# Substitutions in a minibinder against VSK-int

The target is VSK-int, from Vibrionaceae.

Target sequence: MQVIFISATHRFGTSFKKSPRGVQYDICNLAYGDPIEPVNLPNMTFYGHGAQVKEIGLAKTALSSFENLKVGDLIELIFTPNPENPRMNLVSGFKPVKQD

Starting binder sequence: SIAIEVLEELIEVKEKLKELMKNKGSKKEIVKQLRKVLKYLEELQSFGLDEYRKSANKIWVYTEFIIEFGDVENIKEDLKYLIEELEELEKEAQ

All structures and binding outcomes here are model predictions, so experiments might tell a different story.

## 1. K54->R

The predicted effect of K54->R on binding, judged against the starting sequence, is neutral. On binder helix 3, lysine already rests against target E37, and arginine adds a salt bridge to it. Water may compete too well for these charges for the pairing to pay. The starting design remains the parent sequence.

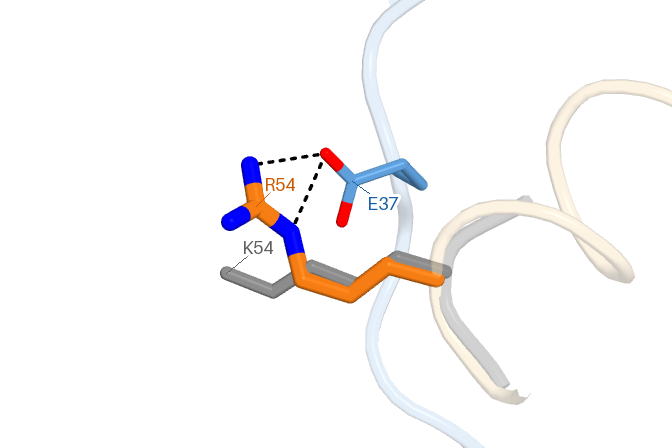
K54->R beside target E37, with the old side chain gray, the new one orange and the target's residues blue. Dashes in these pictures mark polar contacts in a single prediction; the text counts only contacts that most of the models share.

## 2. V61->I

Computed binding after V61->I is about the same. This helix 3 valine touches target V39 and F46, and the longer isoleucine also reaches Q52. Other contacts come and go, including a lost hydrogen bond from binder Y62 to target N43, so gains and losses may cancel. Valine stays.

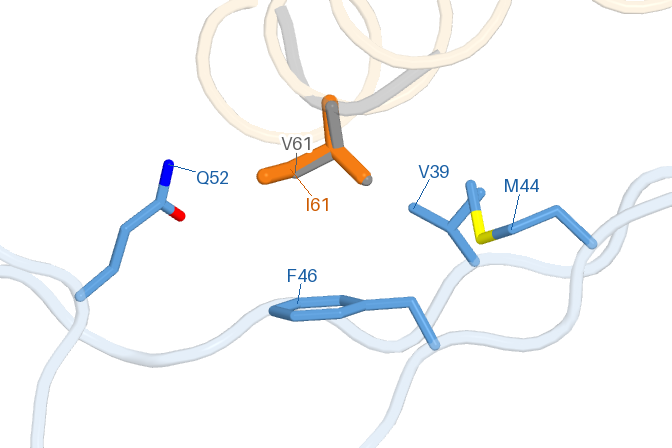
V61->I with target V39, M44, F46 and Q52.

## 3. Y62->I

The binder is altered by Y62->I, and its modelled grip tightens. On helix 3, tyrosine lies against target L41, N43 and M44 and hydrogen-bonds to N43. Isoleucine keeps only L41 and picks up V39, plausibly a better match between aliphatic side chains. Elsewhere, binder W60 now meets target K54, and binder Q45 bonds to the backbone of target E55. This variant becomes the parent sequence.

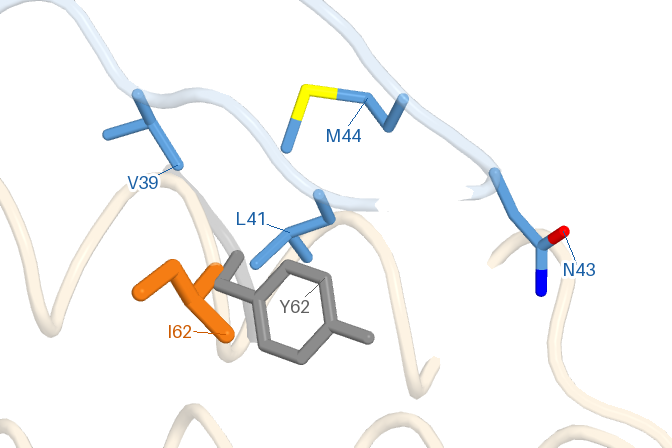
Y62->I with target V39, L41, N43 and M44.

## 4. E43->R

The prediction places E43->R below the parent sequence. The helix 2 glutamate forms a salt bridge with target R87. Arginine preserves the contact with target M88 but sets a positive charge beside R87, and turning attraction into repulsion probably explains the decline. Glutamate is retained.

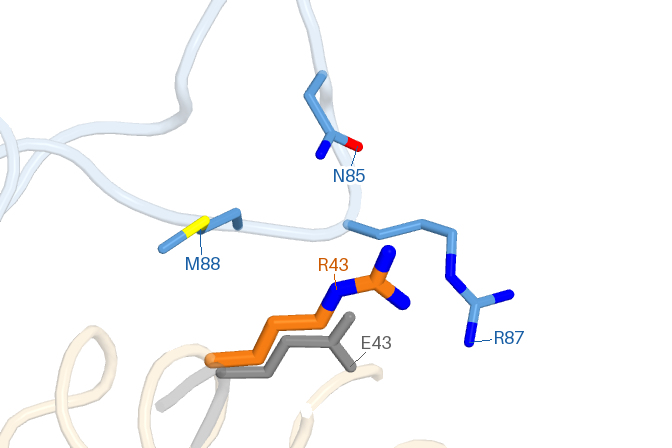
E43->R with target N85, R87 and M88.

## 5. Q45->R + W60->E

The Q45->R + W60->E variant is expected to bind more strongly than the parent sequence. On helix 3, glutamate replaces tryptophan's packing against target K54 with a salt bridge. On helix 2, arginine gives up glutamine's hydrogen bonds to target Y32 and the E55 backbone, and lies against that same lysine despite their like charges. The salt bridge looks the likelier benefit, but neither substitution is tested alone. Both are carried forward.

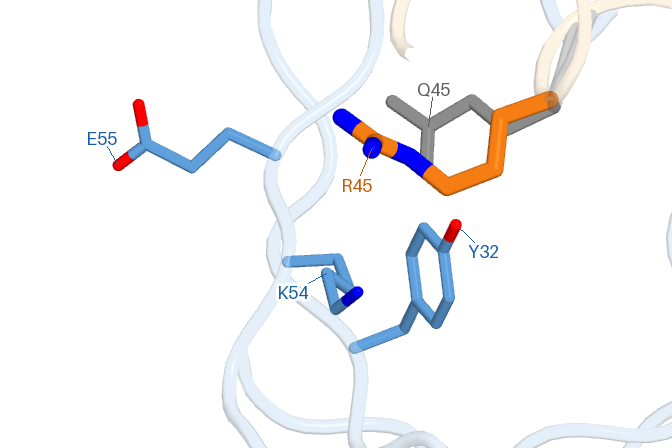
Q45->R with target Y32, K54 and E55.

## 6. R53->A + K54->Q

The computed effect of R53->A + K54->Q is a reduction in binding. From helix 3, R53 touches target M1 and P35, hydrogen-bonds to the Q2 backbone and pairs with the charge of D34. Alanine holds none of these contacts, whereas glutamine at binder position 54 still meets target E37. Losing the arginine is the probable cause, though the two effects are not separated. Neither substitution is kept.

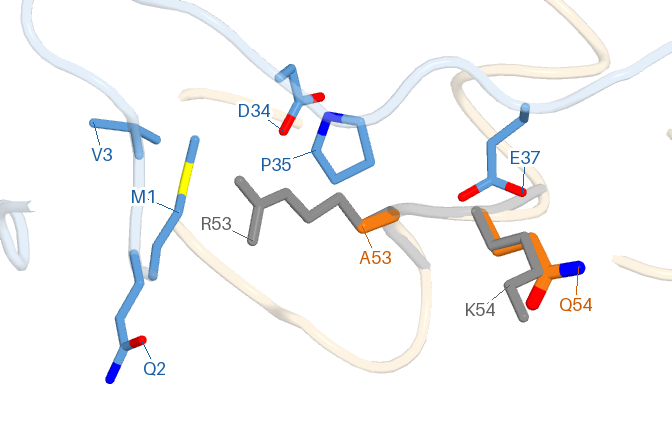
R53->A + K54->Q with target M1, Q2, D34, P35 and E37.

## 7. S46->F + F65->M

Predicted binding after S46->F + F65->M is far weaker. The helix 2 serine makes two hydrogen bonds with target N89, one through its own backbone and one to the target's. Phenylalanine reaches target I56 but loses both bonds, perhaps because its ring prevents a close approach. On helix 3, methionine at position 65 keeps target M44 and loses N43, which may also contribute. The pair is discarded.

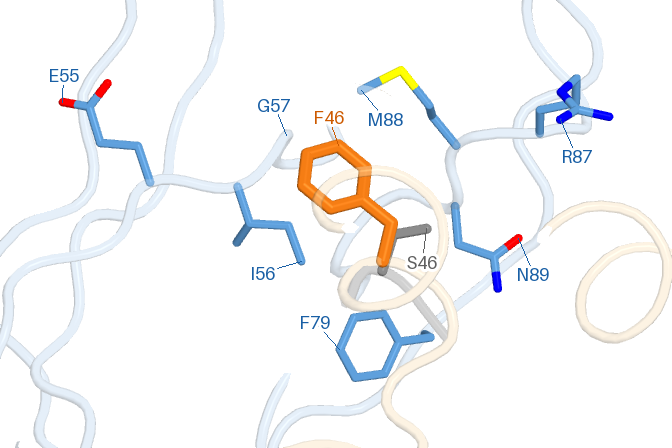
S46->F with target I56, M88, N89 and nearby residues.

## 8. N74->V

With N74->V, the binder's modelled grip stays much as it was. This loop asparagine has no lasting contact with the target, and valine only grazes target N43, probably burying too little surface to matter. The parent sequence stands.

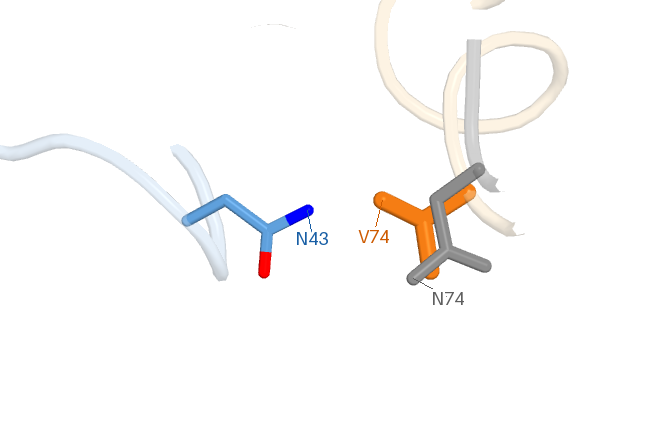
N74->V beside target N43.

## 9. V61->I

Tried on the current parent sequence, V61->I comes out level with it in the prediction. Both side chains reach from helix 3 to target V39, M44 and F46, so the extra carbon finds no new partner. Binder E9 loses its salt bridge to target R87 without evident net cost. Valine stays again.

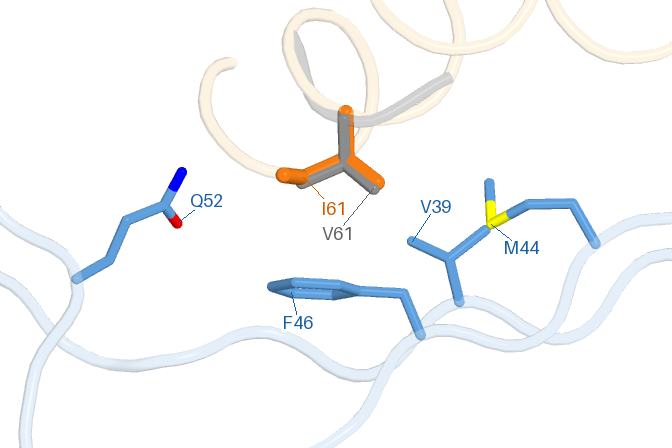
V61->I among target V39, M44, F46 and Q52.

## 10. R53->Y

The R53->Y variant is expected to bind more weakly than the parent sequence. Tyrosine on helix 3 still leans on target P35, but loses the M1 contact, the bond to the Q2 backbone and the D34 salt bridge. New contacts from binder R45 and D50 to target M1 do not compensate. Bulk apparently cannot replace arginine's charge and hydrogen bonding, and R53 is retained.

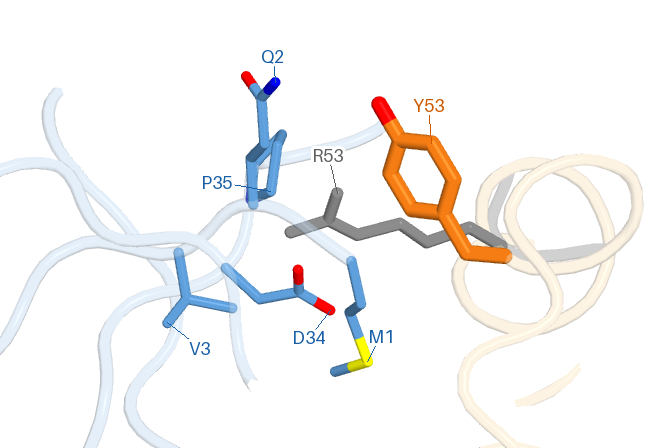
R53->Y with target M1, Q2, V3, D34 and P35.

## 11. D50->E

The predicted effect of D50->E is neutral. Aspartate on helix 3 only brushes target M1, and the longer glutamate brushes M1 and Q2. With the same charge and no firm partner, it seems to offer nothing new and is not adopted.

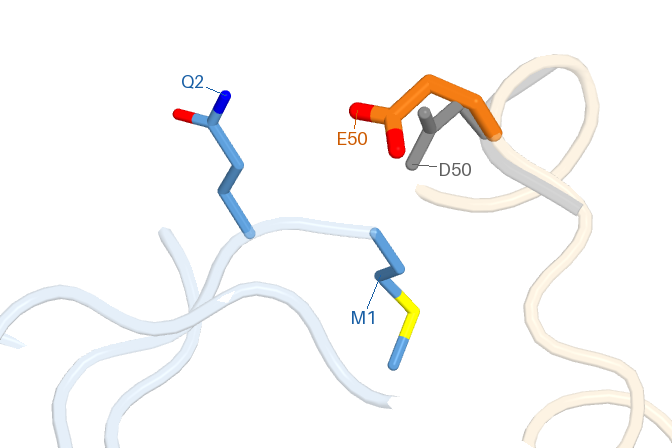
D50->E beside target M1 and Q2.

## 12. E5->V + R45->N

Computed binding after E5->V + R45->N is essentially unchanged. Position 5 on helix 1 scarcely reaches target R87 with either side chain. On helix 2, asparagine removes the like charge near target K54 but also most of the packing there, changes that may offset each other. Arginine at binder position 45 therefore appears dispensable, although the parent sequence is kept.

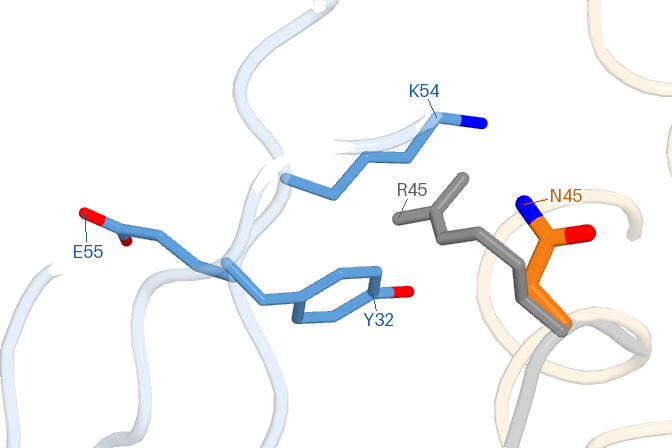
R45->N with target Y32, K54 and E55.

## 13. I2->V

The binder is altered by I2->V, leaving its predicted hold about as it was. Both residues rest against target R87 from the start of helix 1, so the shorter side chain seems sufficient. Isoleucine remains.

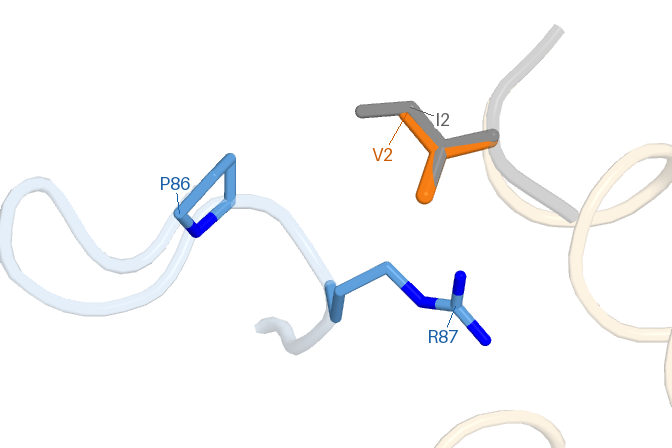
I2->V beside target P86 and R87.

## 14. S46->M

Modelling places S46->M far below the parent sequence. Methionine on helix 2 still touches target M88 and N89, adds I56, and keeps the bond from its own backbone to N89. Serine's bond to the N89 backbone disappears, however, and binder E43, R45 and R53 each lose a packing contact. As with phenylalanine, a large nonpolar group seems to disrupt a close fit suited to a small hydroxyl. Serine stays.

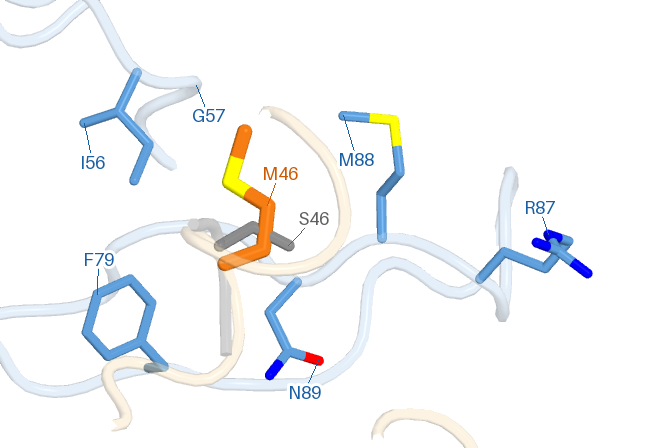
S46->M with target I56, M88, N89 and nearby residues.

## 15. E42->D + V61->A

Weaker binding than the parent sequence is expected for E42->D + V61->A. On helix 2, aspartate hardly reaches target M88, which glutamate lies against. On helix 3, alanine keeps target F46 but loses V39 and M44, and binder K58 also parts from V39. Thinner packing at either site, or both, could be responsible. The pair is dropped.

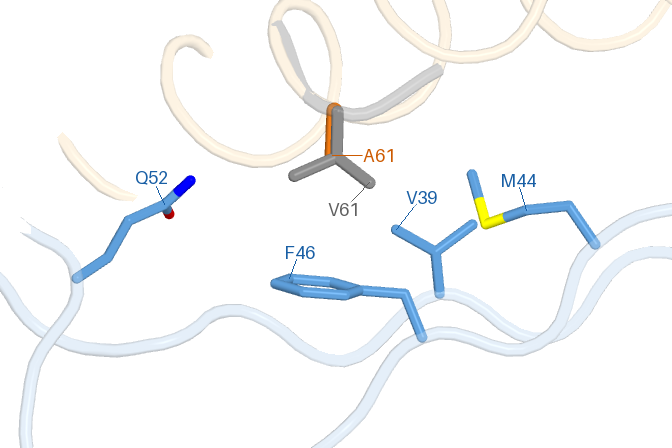
V61->A with target V39, M44, F46 and Q52.

## 16. F47->Y + E84->K

The modelled effect of F47->Y + E84->K is neutral. On helix 2, tyrosine preserves the ring's contacts with target R87 and N89 and adds a hydrogen bond to the R87 backbone, perhaps offset by binder S46 slipping from target M88. Position 84 on helix 4 has no stable target contact with either charge. Neither substitution is adopted.

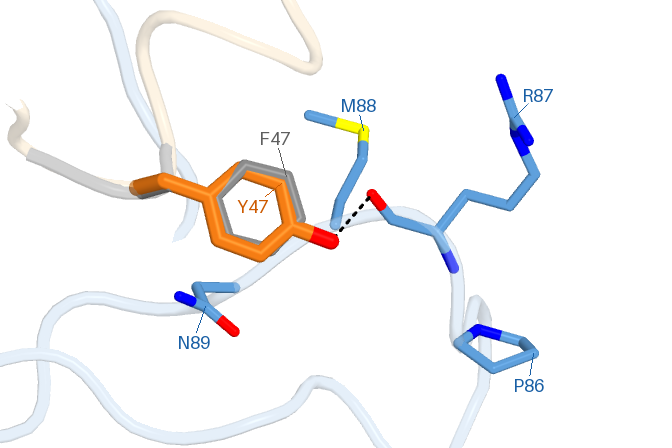
F47->Y with target P86, R87, M88 and N89.

## 17. V61->S

Predicted binding after V61->S is about the same. From helix 3, serine only skims target V39, M44, F46 and Q52, and binder K58 loses V39. The contacts do not explain why giving up valine's packing costs so little. This tolerance cautions against blaming alanine alone in variant 15. The parent sequence is unchanged.

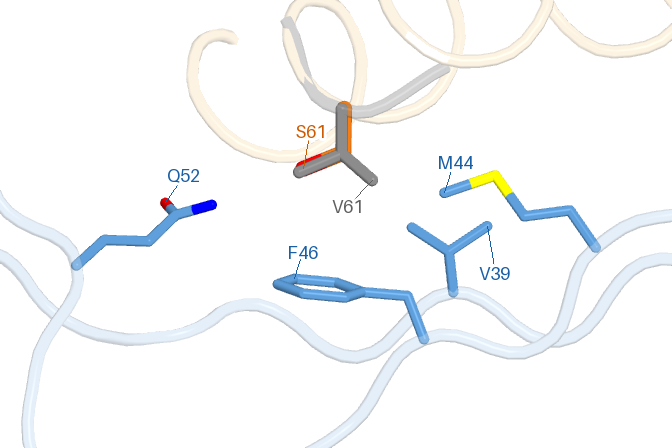
V61->S with target V39, M44, F46 and Q52.

## The best design and what the target wants

The best design carries Q45->R + W60->E + Y62->I. It is predicted to bind far better than the starting sequence, and its interface is modelled with confidence.

Final binder sequence: SIAIEVLEELIEVKEKLKELMKNKGSKKEIVKQLRKVLKYLEELRSFGLDEYRKSANKIEVITEFIIEFGDVENIKEDLKYLIEELEELEKEAQ

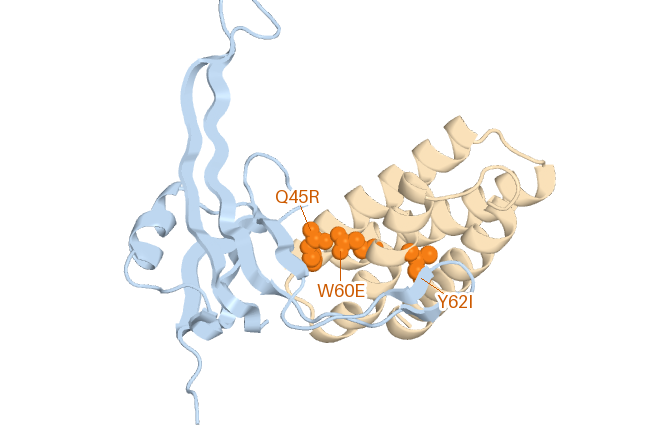
The final complex, with the target pale blue, the binder pale orange and the side chains that differ from the start as orange spheres.

On binder helix 2, the predictions favor a small hydrogen-bonding serine at position 46 against target N89, and an acidic residue at 43 opposite target R87. On helix 3, they favor arginine at 53 for target D34 and the Q2 backbone, and isoleucine over tyrosine at 62 for target V39 and L41. Glutamate at 60 plausibly suits target K54, though its benefit appears only alongside Q45->R. Binder N57, D78 and Y81 also contact the target, but their preferences are untested.

Binder positions 2, 50, 54 and 74 tolerate the single substitutions tried, and 61 accepts isoleucine or serine. An extra salt bridge or hydrogen bond does not guarantee a computed gain. The predictions argue against bulky nonpolar residues at 46, positive charge at 43, removing arginine at 53, and shortening 42 and 61 together.